A tryptophan in a loop, flanked by helices rich in arginine and lysine, marked the binding site on a ProQ/FINO family protein from Candidatus Odyssella thessalonicensis. A minibinder of 69 residues was varied against this site, each mutant being made from the template, the best design up to that point. All structures were computed, and the effect of each replacement was judged from the modelled interface, not measured.

Target sequence: MTRKPLTLNPTQVQQAQTKLNQLKAYYETGQEQIAPKAPPLPKEVSKEAKQKKEQRQQQLQARKERAQSIRKALEWLQETYPHCFSKDTPKPLKKRIEKDIFEHELPFARILIRYTLAFYTRWHKYLKALIDETHRHNLQGEPVEEITETDKAYALEKLKHRKERYHARLKAKKVKPSKETL

Starting binder: QSIFSQFKSPKEMAKFAFEFAKENGIFDSEDFLDEVYDFLKENKDVFKFLRQFDDPDEFFNFLMFMMGF

In silico complex, binder last:
């Protein structure tokens, strides 16, 4: 693909800038810490149930399309680098491993590989591996970098807060019978 | 062969997700079961998408992604 349109309209420029900012944060903080977020939807909506329902349906449809794309890219990674990527026993990954992946021709856009790695490194078993193991591995499955105590602390805190967030979300749903949600 | 294609209803899939989360120490609240069931019941296209998986870990992680967890 020559993937560069000659010009971008103002909306396309804003969307591209937003995506670039999300990617920059991802790379500066490591792939385990940040996944690109969907653009925020308007939080406050009048009581127009139709408009709110459409926004949720659009958001869910976009999430499903992203999941389908991530699934295909993850399958390709596991087939291409079977000593590195595993559904059952994921290994901690070399930092900036996407650079190594990008050294070869890809059947996917680079941004999708970045989203896929962000998704993969947030798996419960991946975070457990990061806590339990001593080294990050390259595409050949070889240990190449030590896992830092900062990395382990982050993984521990992420697992702890994930469980707490689930409890809080479910508890808030039970405690808040609101007529506005009819 | 997909083991999840054997789930004929959102309720069966939700029970599997809950037991998986409990067995793996991820989450063990029964409110999670109800939340997953409600989500899958209201979003049948997601239920059908998730039936195509053949690995329990991948299934669970995509379920969490779809639910916004």
């Amino acid at each position: 693909m020559t993937r560069k349109p000659l010009t971008l309209n103002p909306t396309q420029v804003q969307q591209a800038q937003t995506k670039l900012n999300q990617l920059k944060a991802y790379y500066e903080t490591g792939q385990e810490q940040i996944a690109p977020k969907a653009p925020p939807l308007p939080k406050e909506v009048s009581k127009e149930a139709k408009q709110k329902k459409e926004q949720r349906q659009q958001q869910l449809q976009a999430r499903k399309e992203r999941a389908q794309s991530i699934r295909k890219a993850l399958e390709w990674l596991q087939e291409t680098y079977p000593h590195c990527f595993s559904k059952d026993t994921p290994k901690p990954l070399k930092k900036r491993i996407e650079k190594d992946i990008f050294e070869h021709e890809l059947p996917f856009a680079r941004i999708l590989i970045r989203y896929t790695l962000a998704f993969y490194t947030r798996w419960h078993k991946y975070l457990k591996a990061l806590i339990d193991e001593t080294h990050r591995h390259n595409l050949q499955g070889e240990p190449v970098e030590e896992i830092t105590e900062t990395d382990k602390a982050y993984a521990l805190e992420k697992l702890k807060h994930r469980k707490e967030r689930y409890h809080a979300r479910l508890k808030a749903k039970k405690v808040k019978p609101s007529k506005e949600t009819l | 062969q997909s083991i999840f294609s054997q789930f004929k209803s959102p309720k069966e899939m939700a029970k599997f997700a809950f037991e998986f989360a409990k067995e793996n120490g991820i989450f063990d609240s029964e409110d999670f079961l109800d939340e997953v069931y409600d989500f899958l019941k209201e979003n049948k296209d997601v239920f059908k998408f998730l039936r195509q998986f053949d690995d329990p870990d991948e299934f669970f992680n995509f379920l969490m992604f779809m639910m916004g967890f």

## Mutant 1: F53Y/F69Y

F53Y/F69Y was predicted to bind much worse. Both binder loop positions gained a hydroxyl group. Tyr53 still lay against target Arg71, but Tyr69 kept only target Tyr166, giving up Arg169. Binder Gln52 also lost its backbone hydrogen bond to Arg71. The effects of the two hydroxyls could not be separated.

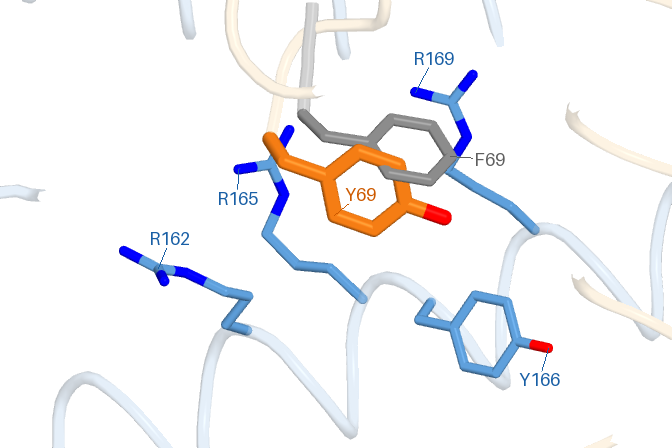
F69Y, with the old side chain in gray, the new one in orange, and target Arg162, Arg165, Tyr166 and Arg169 in blue. In every panel, a dashed line is a polar contact in that particular model; the discussion ignores those that don't recur across predictions.

## Mutant 2: F49Y/N61D

With F49Y/N61D, computed binding went down sharply, and the binder could not be placed reliably. In the template, Phe49 of helix 3 rested on target Ala67 and Gln68, and Asn61 of helix 4 on target Trp123. A hydroxyl or a charge may have been costly to shield from water at these contacts.

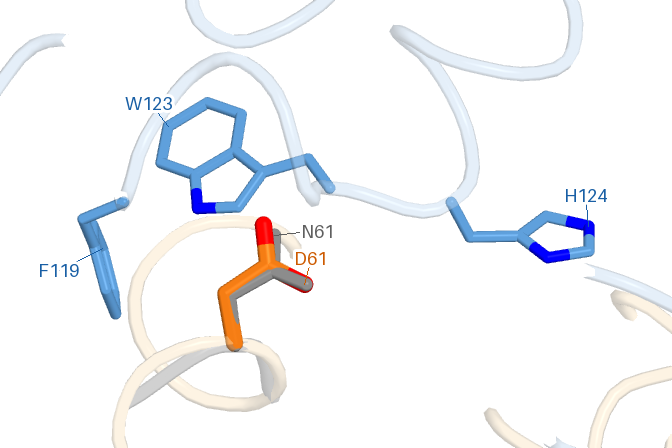
N61D, laid onto the template's pose, beside target Phe119, Trp123 and His124.

## Mutant 3: E35R/F53L

The predicted effect of E35R/F53L was strongly negative, leaving the binding mode uncertain. Glu35 of binder helix 2 had formed a salt bridge with target Lys173, which arginine would be expected to repel. Leucine also removed the ring that had met target Arg71. Either could have been responsible.

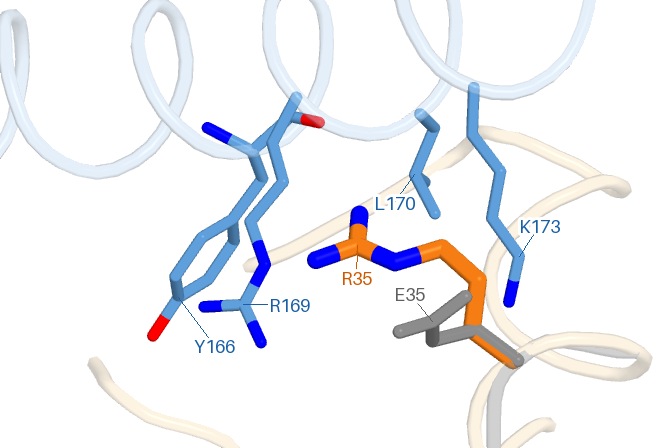
E35R, laid onto the template's pose, near target Tyr166, Arg169, Leu170 and Lys173.

## Mutant 4: N61M

N61M improved predicted binding. Asparagine had touched only target Trp123, whereas methionine reached Phe119 as well. A longer, flexible, nonpolar side chain probably suited these aromatic rings better than an amide. The binder shifted, bringing its Asp57 against Trp123 and breaking the salt bridge from its Asp31 to target Lys174. This mutant became the template.

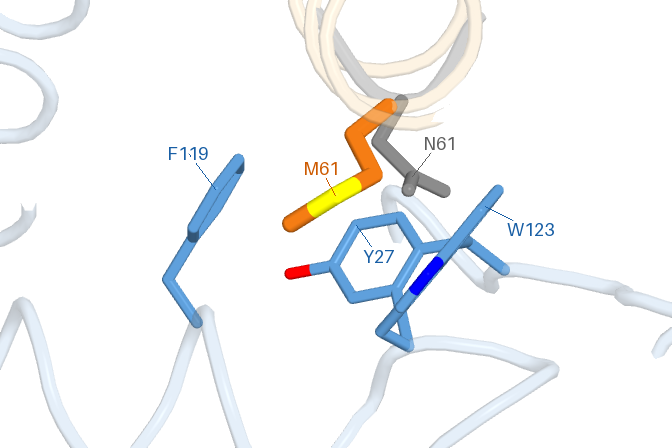
N61M, with the old binder laid onto the new pose, beside target Tyr27, Phe119 and Trp123.

## Mutant 5: E23D/F69S

Computed binding went down with E23D/F69S. Position 23, in binder helix 1, made no lasting contact in either form. The terminal Phe69 had covered target Tyr166, Arg169 and Leu170, and the small, polar serine held none of them. Binder Met67 also lost its backbone hydrogen bond to Arg169. The serine was the likelier cause, though it was not tested alone.

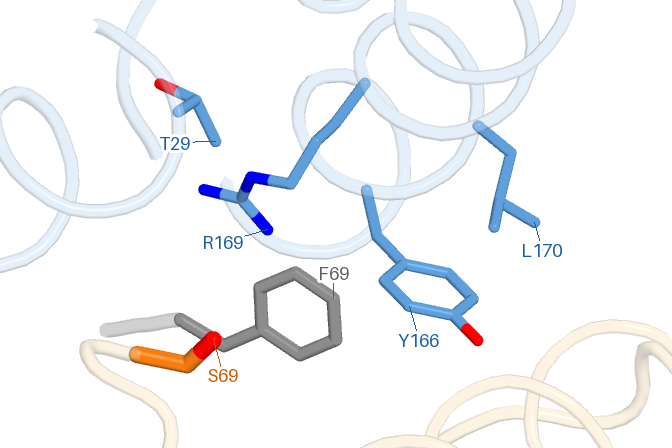
F69S near target Tyr166, Arg169 and Leu170.

## Mutant 6: I26M

I26M was predicted to bind worse. Both side chains at this binder loop position lay against target His124. The binder moved, and its Asp55 came close to the like-charged target Asp88, but its Gln52 regained a backbone hydrogen bond to target Arg71. These mixed changes gave no clear explanation.

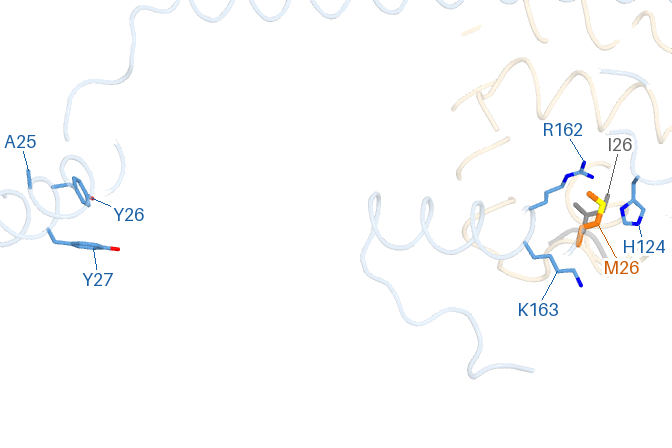
I26M among target residues including Tyr26, Tyr27, His124 and Arg162.

## Mutant 7: F65M/M67W

Predicted binding was reduced by F65M/M67W, both in binder helix 4. Phe65 had spanned target Arg63, Arg66, Ala67, Ile70 and Phe119; methionine no longer reached Arg63 or Ile70. Trp67 kept the backbone hydrogen bond to target Arg169 and added contact with Leu170. Poorer filling at position 65 was plausible, but the bulky tryptophan may also have contributed.

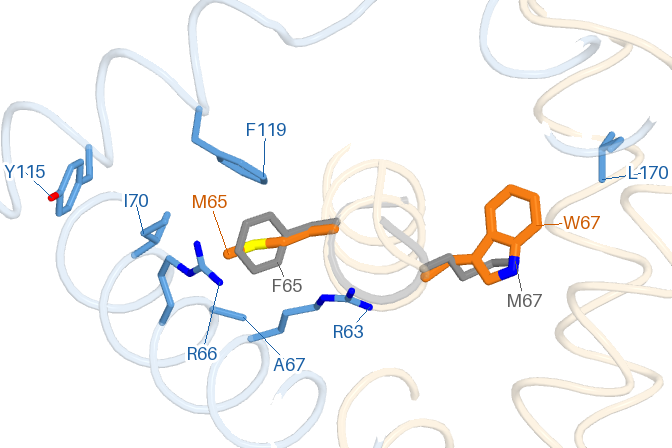
F65M/M67W with target residues including Arg63, Arg66, Ile70, Phe119 and Leu170.

## Mutant 8: D54E/F69L

Computed binding went up with D54E/F69L. Neither acid at binder loop position 54 held a steady contact. Leu69 stayed against target Tyr166 and Arg169 but released Leu170, and in the shifted complex binder Phe65 gained a backbone hydrogen bond to target Arg63. A smaller nonpolar terminus may have let helix 4 settle better, although neither replacement was isolated. Both joined N61M in the template.

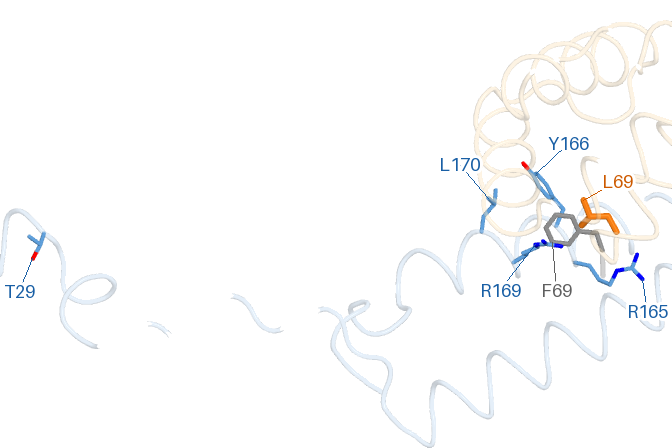
F69L near target Arg165, Tyr166, Arg169 and Leu170.

## Mutant 9: D31E/M66L

The predicted effect of D31E/M66L was negative. The longer Glu31 in binder helix 2 stayed on target Leu170 and formed a salt bridge with Lys174. In helix 4, Leu66 kept target Arg63 and Lys64 but traded Leu60 for Ala67. The branched leucine may have fitted less well than methionine, and the added salt bridge did not rescue the pair.

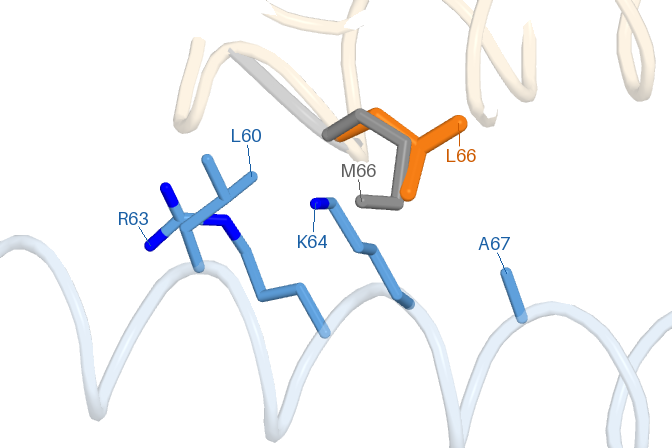
M66L beside target Leu60, Arg63, Lys64 and Ala67.

## Mutant 10: F65E

F65E alone greatly reduced predicted binding. Glutamate kept target Phe119 and found a salt bridge with Arg122, but abandoned Arg63, Arg66, Ala67 and Ile70. As the binder shifted, its Phe20 and Ile26 left target Trp123. Despite the surrounding positive charge, this spot apparently needed a broad nonpolar group, able to cover the carbon stems of the arginines and their hydrophobic neighbours.

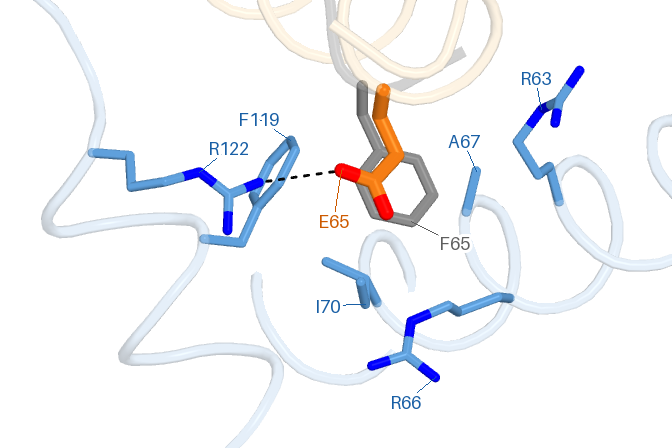
F65E among target Arg63, Arg66, Ala67, Ile70, Phe119 and Arg122.

## Mutant 11: F62V/M67W

Computed binding dropped steeply with F62V/M67W. Phe62 of binder helix 4 had lain against target Ala67, Ile70, Arg71 and Phe119, and the short valine retained only Phe119. Trp67 rested on target Arg169 and Leu170, while binder Phe20 and Ile26 again left Trp123. Valine probably left a gap, although a penalty from the tryptophan, shared with mutant 7, could not be excluded.

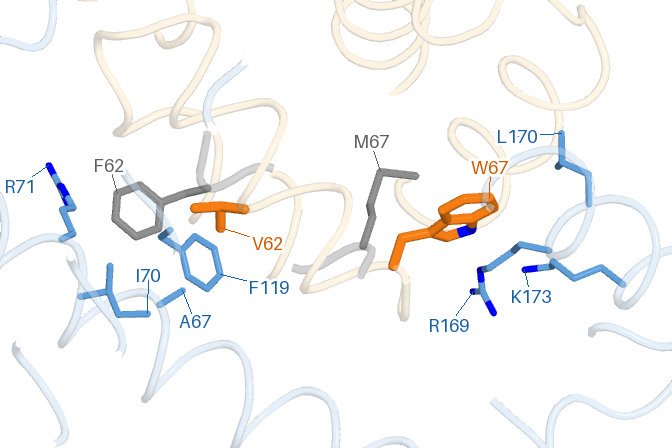
F62V/M67W with target residues including Ala67, Ile70, Arg71, Phe119, Arg169 and Leu170.

## Mutant 12: F32L

F32L lowered predicted binding. Phe32 of binder helix 2 had lain against target Tyr166 and made a backbone hydrogen bond to it. Leucine lost both interactions and only grazed Leu170, and binder Phe20 and Ile26 parted from target Trp123. The ring seemed to help position this part of the binder in a way that hydrophobicity alone could not.

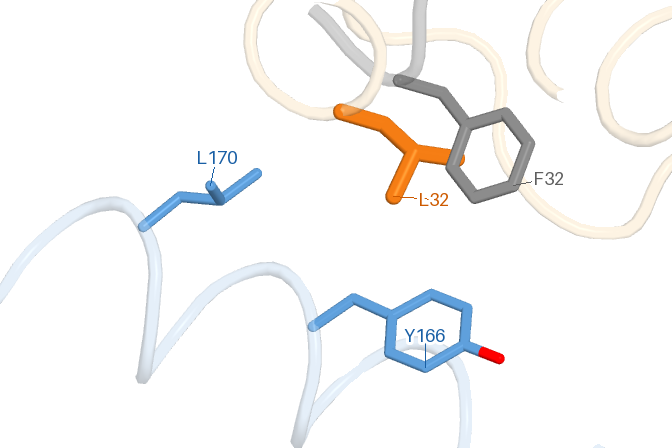
F32L beside target Tyr166 and Leu170.

## Mutant 13: S29E/D55S

S29E/D55S was predicted to bind far worse, and no dependable arrangement of the complex emerged. Both were binder loop positions. Ser29 had made no persistent contact, whereas Asp55 had formed a salt bridge with target Lys87. Losing that pairing was one possible cause, and the new charge at position 29 another.

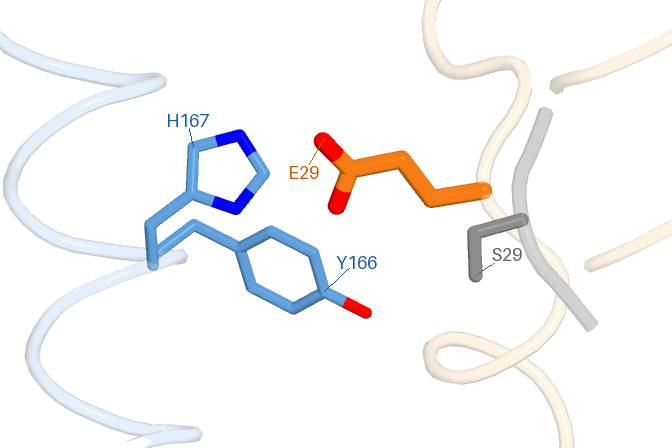
S29E, laid onto the template's pose, near target Tyr166 and His167.

## Mutant 14: F20Y/S29E

For F20Y/S29E, the predicted effect was large and negative. Phe20 of binder helix 1 had met target Trp123, but tyrosine did not hold that contact, and binder Asp57 lost Trp123 too. Glu29 merely brushed target Lys163 and Tyr166. The hydroxyl may have disturbed the packing around Trp123, but the recurrence of S29E made it a suspect as well.

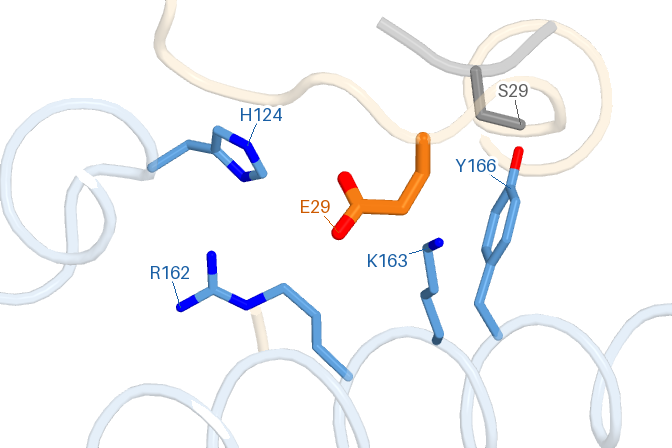
S29E, with the old binder laid onto the new pose, near target His124, Arg162, Lys163 and Tyr166.

## Mutant 15: L69Y

With L69Y, computed binding went down. Tyrosine touched target Tyr166 and Arg169 just as leucine had, while the backbone hydrogen bond to target Arg63 passed from binder Phe65 to Met66. The contacts explained little, but the result agreed with mutants 1 and 5 in suggesting that a hydroxyl-bearing residue suited this terminus poorly.

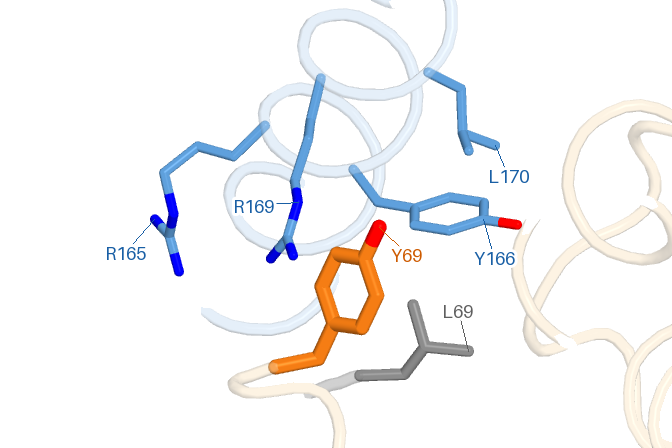
L69Y beside target Arg165, Tyr166, Arg169 and Leu170.

## Mutant 16: F39Y/E58F

Predicted binding was heavily reduced by F39Y/E58F, and the binder's position became uncertain. Glu58 of helix 4 had formed salt bridges with target Arg71 and Lys87, which phenylalanine could not make. Tyr39 added a polar group where helix 2 had met target Leu60. Both changes could have mattered.

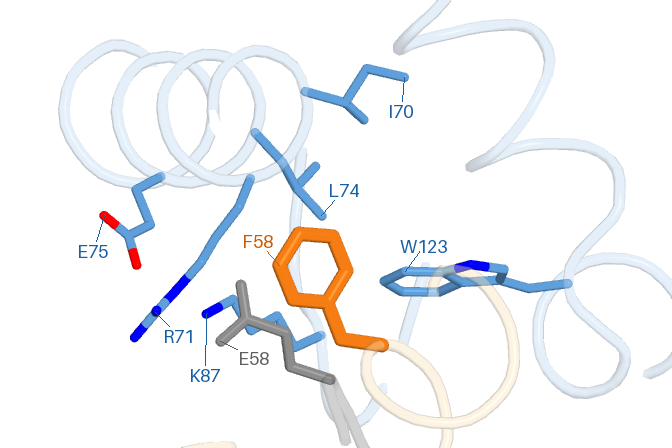
E58F among target residues including Ile70, Arg71, Lys87 and Trp123.

## The resulting design

The best design was mutant 8, carrying D54E/N61M/F69L. It was predicted to bind better than the starting binder, and its interface was modelled with confidence.

Final binder: QSIFSQFKSPKEMAKFAFEFAKENGIFDSEDFLDEVYDFLKENKDVFKFLRQFEDPDEFFMFLMFMMGL

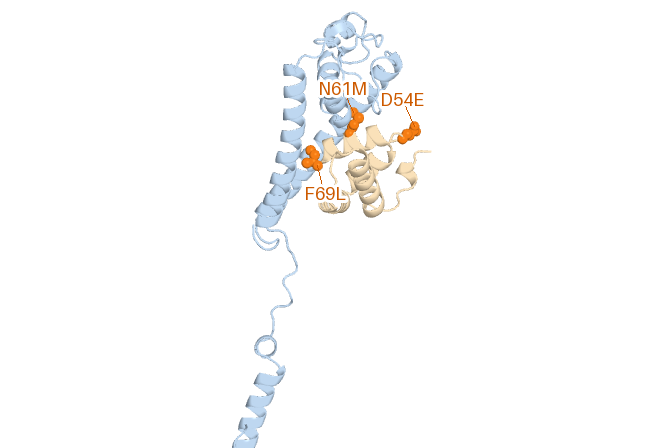
The final complex, with the target in pale blue, the binder in pale orange, and the side chains that differ from the start as orange spheres.

## What the target favored

The predictions favored a nonpolar face on binder helix 4: methionine at 61 against target Phe119 and Trp123, and phenylalanine at 62 and 65 over Ala67, Ile70 and Phe119. They also favored binder Phe32 against target Tyr166, isoleucine over methionine at 26, and leucine over tyrosine at 69. Single replacements supported all of these except Phe62.

Paired replacements suggested, less firmly, keeping binder Phe20, Phe39, Phe49, Phe53 and Met66 as nonpolar contacts, along with the acids that met the target's basic residues: Glu35 with Arg169 and Lys173, Asp55 with Lys87, and Glu58 with Arg71 and Lys87.

Shrinking the central rings and exchanging phenylalanine for tyrosine were disfavored, as were the mutants bearing Glu29 or Trp67. On this positively charged surface, the predictions favored preserving the existing salt bridges, but not buying a new one at the expense of hydrophobic packing.